# Mutational analysis of a minibinder against a bacterial heme-binding protein

The target is a bacterial heme-binding protein.

Target sequence: MYERLATITDAFAQELLDATVTRAEARGQRSAICIVDAAGELKAFRRMDGAAKLAVQISQDKAYTAVAFGMPTHAWHDFIKDDPPLRDGIVHTARLVVFGGGYPLAVGGEIIGAIGVSGGHYTDDMAVAEAAVELITDRTSALA

Starting binder sequence: HPDENSPEVRARDRRALRELEALLDAGKFAEAVALFLSLAEKGQMTFRLFRRFGRAFSEYYNRR

Backbone model:
């Protein structure tokens, strides 16, 4: 017997990328956008023309952090703000990003992947990434 | 990977998950993160464990 693992499909990952690119364009932001599957492995990626080189890796690290810990990357501050050794030390940890722009993607409370966006200030990255969160929320709300 | 299904690996995963849950139940978020990083560095973060750790952290986040 085996456990089923719900994970994001290629087709849906492409829909999320398109919605996120549209939001970035509307905001005048040149972004790198990464979608990882439920295992934290790269599923889909888009680097908009003009997106900074560093955004490529940072978008992937945001997506990885979000799926690994099942929470938005901006949420970390509230958990580490009163623990200076962890707060100050975790920024040296490979692949972990603890500022905004990464979100888990969930259906019915089950995480099927995550998105990471980089290319602007992290609050702008959050606003761009929220296009994907809105789309999956709208899609799953339409299911009765 | 075949090794992820061995009784020894499954037992190790169950112990790691119990340890994580105890740390989170005690509010020891920093120690829970350290456990994740340690297992990942040792190559002991199986796919099953990764998913279960993510679920446990997500539940902890949602309780606050």
């Amino acid at each position: 017997m085996y456990e089923r693992l719900a994970t994001i499909t290629d087709a849906f990952a492409q829909e999320l990328l398109d919605a996120t690119v549209t939001r970035a364009e509307a905001r005048g932001q040149r972004s790198a956008i990464c979608i990882v599957d439920a295992a934290g492995e790269l599923k889909a990626f888009r680097r908009m023309d003009g997106a900074a080189k560093l955004a490529v890796q940072i978008s992937q690290d945001k997506a990885y952090t979000a799926v690994a810990f099942g929470m938005p990357t901006h949420a970390w501050h509230d958990f580490i703000k009163d623990d200076p050794p962890l707060r100050d030390g975790i920024v040296h940890t490979a692949r972990l990003v603890v500022f905004g722009g990464g979100y888990p993607l969930a259906v019915g409370g089950e995480i099927i992947g995550a998105i990471g966006v980089s290319g602007g200030h992290y609050t702008d990255d959050m606003a761009v990434a929220e296009a994907a969160v809105e789309l999956i929320t709208d899609r799953t709300s339409a299911l009765a | 990977h075949p090794d992820e299904n061995s009784p020894e690996v499954r037992a190790r995963d169950r112990r790691a998950l119990r340890e994580l849950e105890a740390l989170l139940d005690a509010g020891k978020f920093a120690e829970a993160v350290a456990l994740f990083l340690s297992l990942a560095e040792k190559g002991q973060m199986t796919f099953r464990l990764f998913r279960r750790f993510g679920r446990a952290f997500s539940e902890y986040y949602n309780r606050r």

Every structure and binding outcome described here is a computational prediction rather than a measurement.

## 1. Variant p.Phe36Tyr/p.Phe47Met/p.Gly54Ser/p.Tyr61Leu

In the starting design, the initial reference, binder Phe36 rests on target Ala68 and Phe69, and binder Phe47 on target Leu5 and Ala39. Binder Gly54 skims target residues 67–70, while binder Tyr61 covers target Met71, Pro72, Ala75 and Phe79. Following these mutations, the binder is predicted to bind far more weakly. No reliable pose emerges, and no single mutation can be blamed.

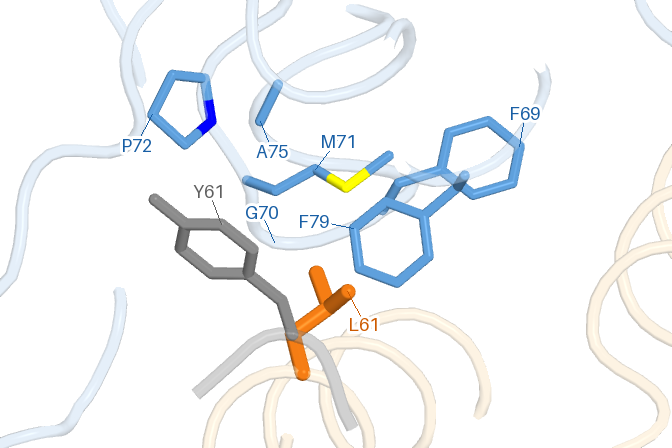
Close-up of p.Tyr61Leu (old side chain gray, new orange) with target Met71, Pro72, Ala75 and Phe79 (blue). These views use one predicted model apiece and draw its polar contacts as dashes; the discussion ignores those that don't recur across predictions.

## 2. Variant p.Phe29Trp/p.Phe47Pro/p.Gly54Leu

Binder Phe29, on helix 2, lies against target Met71, Trp76, Phe79 and Leu86. On helix 3, binder Phe47 meets target Leu5 and Ala39, and binder Gly54 grazes target Val67. Judged against the reference, the variant's modelled hold is far looser. Its placement is uncertain; proline may distort helix 3, or tryptophan may crowd the interface.

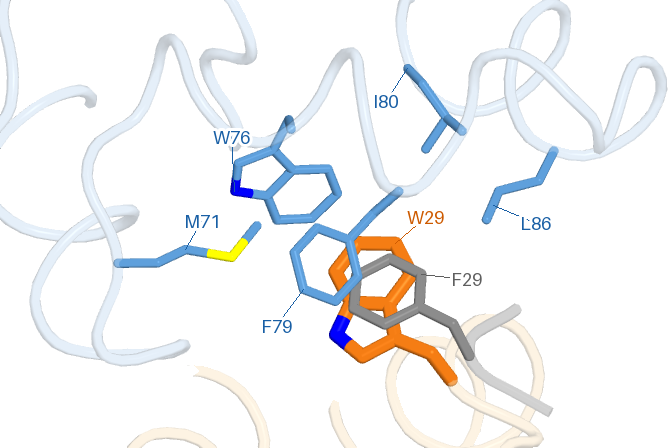
Close-up of p.Phe29Trp with target Met71, Trp76, Phe79 and Leu86.

## 3. Variant p.Phe29Leu/p.Phe57His/p.Tyr61Asn

Binder Phe29 and Tyr61 both contact target Met71 and Phe79, and binder Phe57 meets target Phe69. In this model, the mutations appear to leave the binder much worse at binding. No dependable complex is obtained, plausibly because smaller or more polar side chains cover this hydrophobic surface poorly.

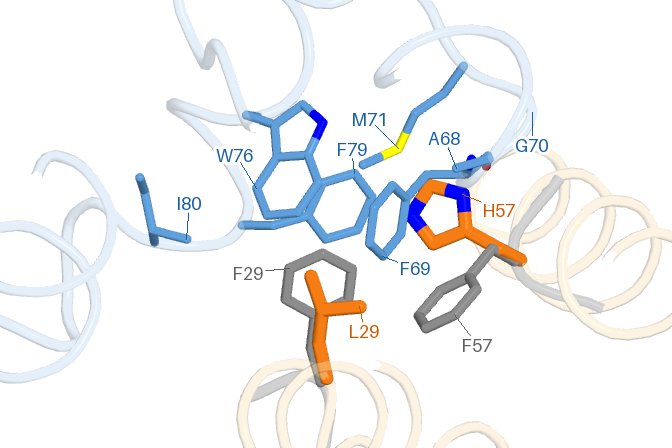
Mutations p.Phe29Leu/p.Phe57His, laid onto the reference pose, with target Phe69, Met71, Trp76 and Phe79.

## 4. Variant p.Phe36Tyr/p.Gly54Arg

Binder Phe36 sits on target Ala68 and Phe69, whereas binder Gly54 hardly reaches target residues 67–70. Following both mutations, the binder is predicted to bind more strongly, and it becomes the reference.

Binder Tyr36 hydrogen-bonds to target Tyr64. Binder Arg54 lies along target Val67, Ala68, Gly70 and Ile111 and hydrogen-bonds to the target backbone at Ala38 and Val67. The added hydroxyl and arginine's long reach probably engage polar groups that the old residues could not, though their contributions cannot be separated.

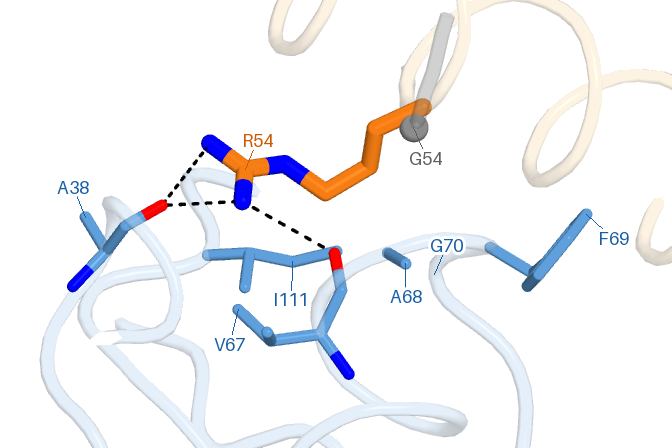
Close-up of p.Gly54Arg with target Ala38, Val67, Gly70 and Ile111.

## 5. Variant p.Tyr36His/p.Ser58Gly

Binder Tyr36 hydrogen-bonds to target Tyr64, and binder Ser58 to the target backbone at Phe69 and Gly70. Judged against the reference, the variant's predicted hold is looser. Binder His36 keeps the bond to target Tyr64, but binder Gly58 loses the backbone bonds. That loss, together with glycine's low helix propensity, is a likely cause.

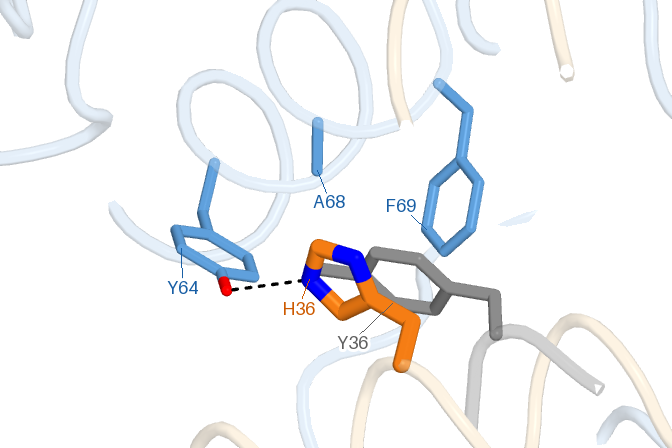
Close-up of p.Tyr36His with target Tyr64, Ala68 and Phe69.

## 6. Variant p.Val33Ile/p.Leu37Gln/p.Phe50Asp/p.Ser58Leu

Binder Val33 touches target Phe69 and Trp76, and binder Leu37 touches target Thr93 and Leu96. Binder Phe50 covers target Ala39, Val67 and Ala68, while binder Ser58 bonds to the target backbone. In this model, the variant appears much worse at binding. It has no trustworthy pose. Placing aspartate against nonpolar residues is probably costly, and leucine cannot replace serine's side-chain hydrogen bond.

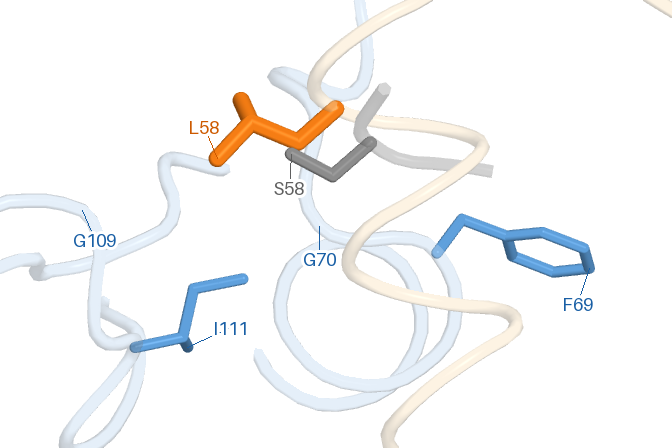
Close-up of p.Ser58Leu with target Phe69, Gly70 and Ile111.

## 7. Variant p.Ala40Glu/p.Phe47Arg/p.Ser58Asn

Binder Ala40 has no persistent target contact, binder Phe47 rests on target Leu5 and Ala39, and binder Ser58 bonds to the target backbone at Phe69 and Gly70. Following these mutations, computed binding is stronger, and the variant becomes the reference.

Binder Glu40 hydrogen-bonds to target Tyr64. Binder Asn58 keeps the bond to target Gly70 and also reaches target Ile111, while binder Arg47 finds no stable partner. The gains at binder positions 40 and 58 may outweigh the lost aromatic packing.

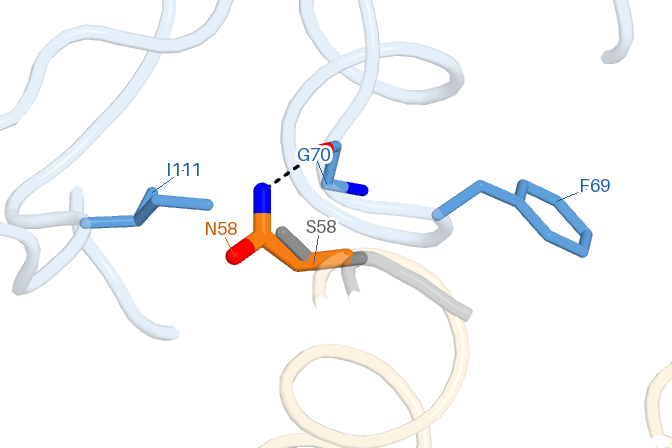
Close-up of p.Ser58Asn with target Phe69, Gly70 and Ile111.

## 8. Variant p.Phe50Tyr/p.Arg54Ala

Binder Phe50 nestles among target Ala39, Gly40, Tyr64, Val67 and Ala68, and binder Arg54 bonds to the target backbone at Ala38 and Val67. Against the reference, the modelled hold is far looser. Binder Tyr50 retains only target Ala39 and Ala68, and binder Ala54 loses the hydrogen bonds. The extra hydroxyl may fit poorly in this snug site, although the shortened side chain at 54 could also contribute.

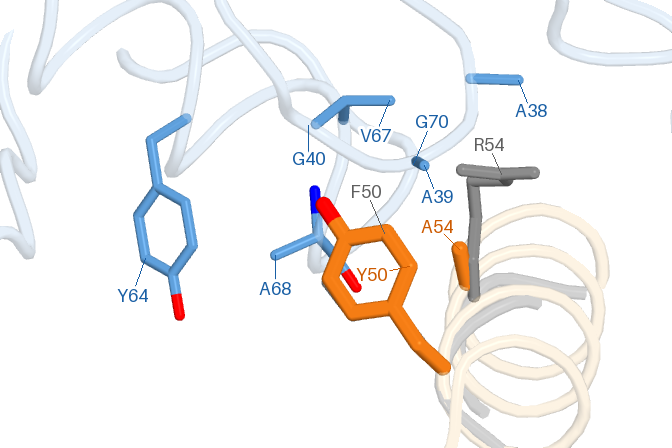
Close-up of p.Phe50Tyr/p.Arg54Ala with target Ala38, Ala39, Tyr64 and Val67.

## 9. Variant p.Phe29Ala/p.Phe50Leu/p.Arg51Met

Binder Phe29 contacts target Trp76, Phe79 and Ile80, binder Phe50 occupies the site around target Val67, and binder Arg51 forms a salt bridge with target Glu3. In this model, the mutations leave the binder much worse at binding. Binder Ala29 keeps only target Phe79, binder Leu50 merely brushes target Ala68, and binder Met51 touches target Leu5 without the salt bridge. Lost aromatic packing is the likely explanation.

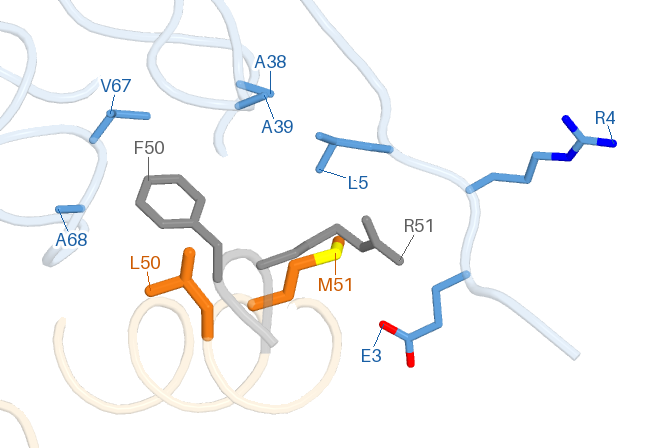
Close-up of p.Phe50Leu/p.Arg51Met with target Glu3, Leu5, Val67 and Ala68.

## 10. Variant p.Phe29Arg/p.Tyr36Phe

Binder Phe29 lies on target Trp76, Phe79 and Ile80, and binder Tyr36 bonds to target Tyr64. Following these mutations, the binder is expected to bind far more weakly. Binder Arg29 hydrogen-bonds to the backbone of target Phe79 but leaves target Trp76 and Ile80, while binder Phe36 keeps its packing without the hydrogen bond. The new polar contact apparently cannot offset these losses.

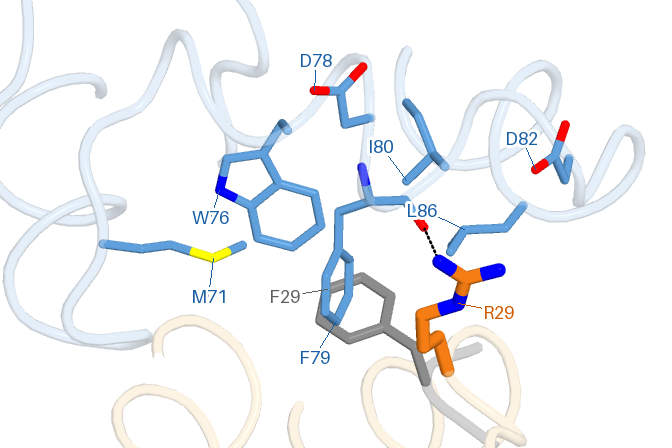
Close-up of p.Phe29Arg with target Trp76, Phe79 and Ile80.

## 11. Variant p.Phe50Ile/p.Phe57Tyr

Binder Phe50 spans target Ala39, Gly40, Tyr64, Val67 and Ala68, and binder Phe57 leans on target Phe69. Judged against the reference, the predicted hold is far looser. Binder Tyr57 preserves its contact, whereas binder Ile50 makes no lasting one. This points toward position 50, where a short, branched side chain probably lacks the ring's reach.

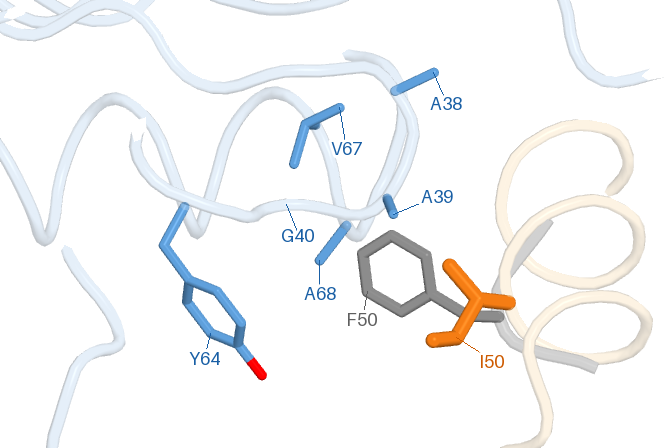
Close-up of p.Phe50Ile with target Ala39, Tyr64, Val67 and Ala68.

## 12. Variant p.Glu40Gly/p.Arg51Ala/p.Arg54Ala/p.Arg64Met

Binder Glu40, Arg51 and Arg54 make polar contacts with target Tyr64, target Glu3 and the target backbone, respectively; binder Arg64 touches target Phe79. In this model, the variant appears much worse at binding. Binder Met64 still meets target Phe79, but those polar contacts vanish, as does the bond from binder Tyr36 to target Tyr64. The losses are probably cumulative.

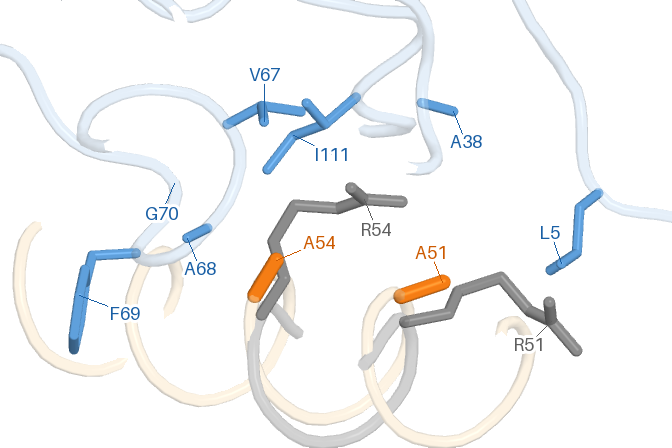
Close-up of p.Arg51Ala/p.Arg54Ala with target Leu5, Ala38, Val67 and Ile111.

## 13. Variant p.Ala30Gly/p.Leu39Ala/p.Arg51Ile/p.Arg64Gln

Binder Ala30 touches target Leu86, and binder Leu39 has no regular target partner. Binder Arg51 engages target Glu3 and Leu5, and binder Arg64 meets target Phe79. Following these mutations, the binder is predicted to bind more strongly, and it becomes the reference.

Binder Ile51 rests on target Leu5 without the salt bridge, and binder Gln64 stays on target Phe79. Binder Gly30 and Ala39 make little or no contact. Isoleucine suits a leucine neighbor, but these contacts do not explain the gain.

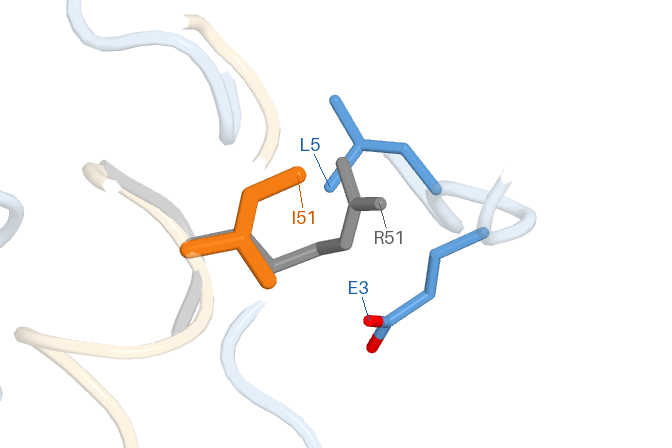
Close-up of p.Arg51Ile with target Glu3 and Leu5.

## 14. Variant p.Tyr36Glu/p.Glu40Tyr/p.Phe57Ile

Binder Tyr36 bonds to target Tyr64 and, like binder Phe57, contacts target Phe69. In this reference, binder Glu40 forms a salt bridge with target Arg95. The variant's modelled hold is far looser than the reference's. No clear pose results; removing the rings around target Phe69 and the charge facing target Arg95 may both matter.

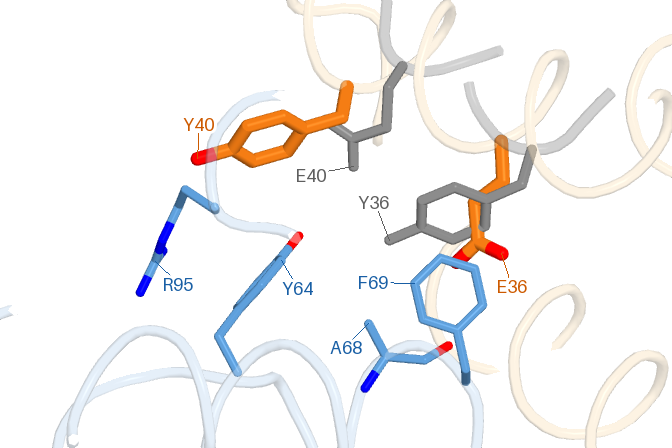
Close-up of p.Tyr36Glu/p.Glu40Tyr with target Tyr64, Phe69 and Arg95.

## 15. Variant p.Arg47Glu/p.Ile51Met/p.Arg54Asn/p.Arg55Gln

Binder Arg47 and Ile51 lie against target Leu5, binder Arg54 bonds to the target backbone, and binder Arg55 pairs with target Glu3. In this model, the mutations leave the binder much worse at binding. Its position is unresolved. Stripping so much positive charge from helix 3 may disfavor its approach to target Glu3.

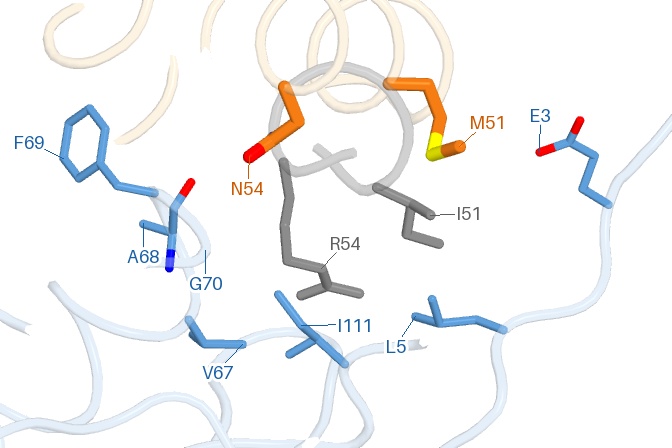
Close-up of p.Ile51Met/p.Arg54Asn with target Glu3, Leu5, Val67 and Ile111.

## 16. Variant p.Tyr36Ile/p.Arg52Val/p.Arg54Val

Binder Tyr36 bonds to target Tyr64, binder Arg52 pairs with target Glu3, and binder Arg54 reaches the target backbone at Ala38 and Val67. Following these mutations, predicted binding is far weaker. No reliable complex forms in the model. The β-branched replacements offer no side-chain hydrogen bonds and may also suit the helices poorly.

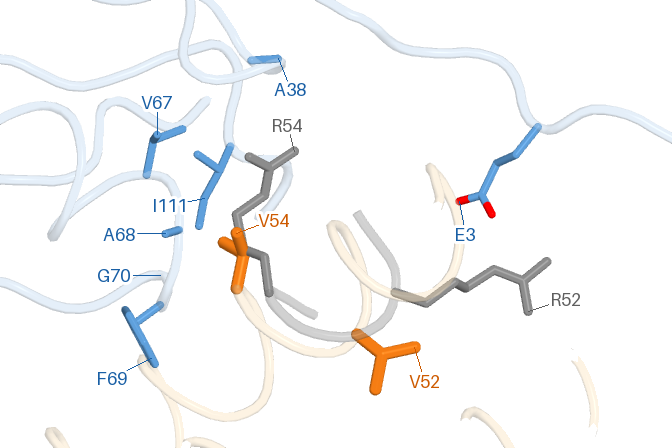
Mutations p.Arg52Val/p.Arg54Val, laid onto the reference pose, with target Glu3, Ala38 and Val67.

## 17. Variant p.Leu20Ala/p.Lys42Gln/p.Arg52Asn

Binder Leu20, on helix 1, and Lys42, on helix 2, make no consistent target contact, while binder Arg52 forms a salt bridge with target Glu3. The predicted hold is neither appreciably firmer nor looser, so the reference stands. None of the new residues engages the target steadily. The salt bridge seems dispensable, perhaps because binder Arg55 also pairs with target Glu3.

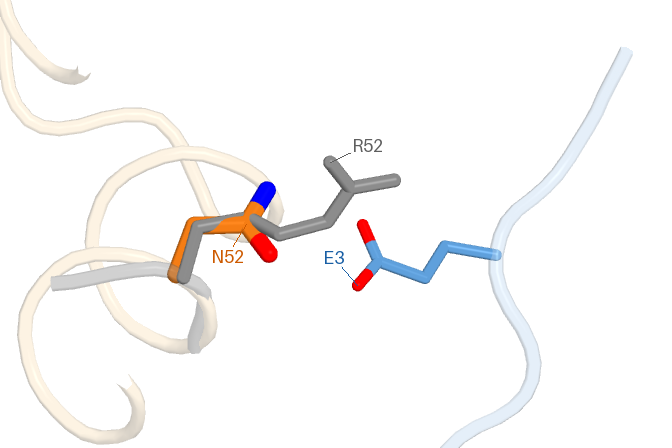
Close-up of p.Arg52Asn with target Glu3.

## 18. Variant p.Arg54Gly/p.Arg55Lys/p.Asn58His

Binder Arg54 bonds to the target backbone at Ala38 and Val67, binder Arg55 pairs with target Glu3, and binder Asn58 engages target Gly70 and Ile111. In this model, the binder appears about as good at binding as before, and the reference is retained.

Binder Gly54 loses the hydrogen bonds, but binder His58 preserves asparagine's contacts and binder Lys55 forms a salt bridge with target Glu110. Binder Val33, Arg47 and Phe50 also gain packing. These gains may compensate for the missing arginine.

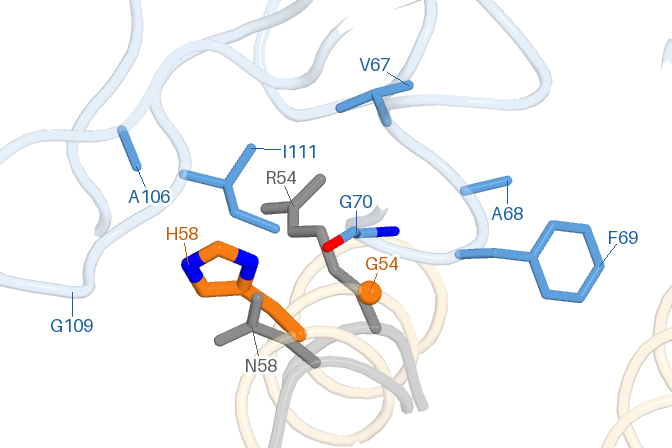
Close-up of p.Arg54Gly/p.Asn58His with target Val67, Phe69, Gly70 and Ile111.

## The best design and what the target favors

Variant 13 is the best design, with far stronger predicted binding than the start. It accumulates the mutations of variants 4, 7 and 13.

Final binder sequence: HPDENSPEVRARDRRALRELEALLDAGKFGEAVALYLSAEEKGQMTRRLFIRFRRAFNEYYNRQ

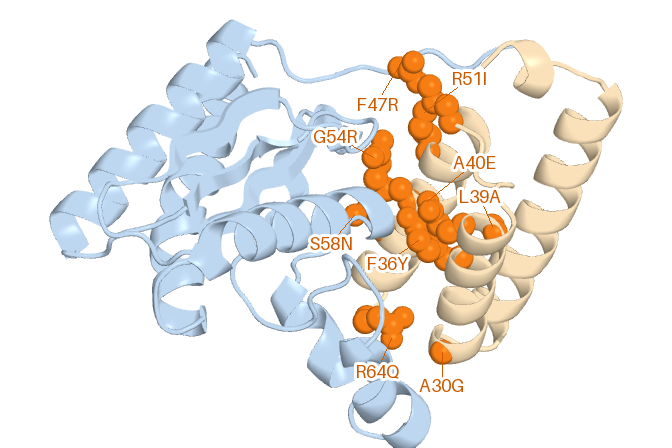
The final complex, with the target pale blue, the binder pale orange and side chains that differ from the start as orange spheres.

The predictions favor a largely aromatic face on binder helices 2 and 3. Binder Phe29 and Tyr61 cover the patch around target Met71 and Phe79, binder Phe57 meets target Phe69, and binder Phe50 fits among target Ala39, Tyr64, Val67 and Ala68. Binder Val33 and Leu37 extend this nonpolar surface. Every variant replacing binder Phe29 or Phe50 is predicted to bind far more weakly, although each carries other mutations too.

Around this core, the predictions favor polar partners: binder Tyr36 for target Tyr64, binder Glu40 near target Tyr64 and Arg95, and a hydrogen-bond donor such as asparagine or histidine at binder position 58 for the backbone of target Gly70. Binder Arg54 usefully reaches the target backbone, though glycine is tolerated there alongside binder Lys55 and His58. Individual salt bridges to target Glu3 appear expendable, and isoleucine at binder position 51 is compatible with target Leu5.

The predictions argue against shrinking or charging the aromatic core, placing proline in helix 3, and removing several polar contacts at once without supplying others.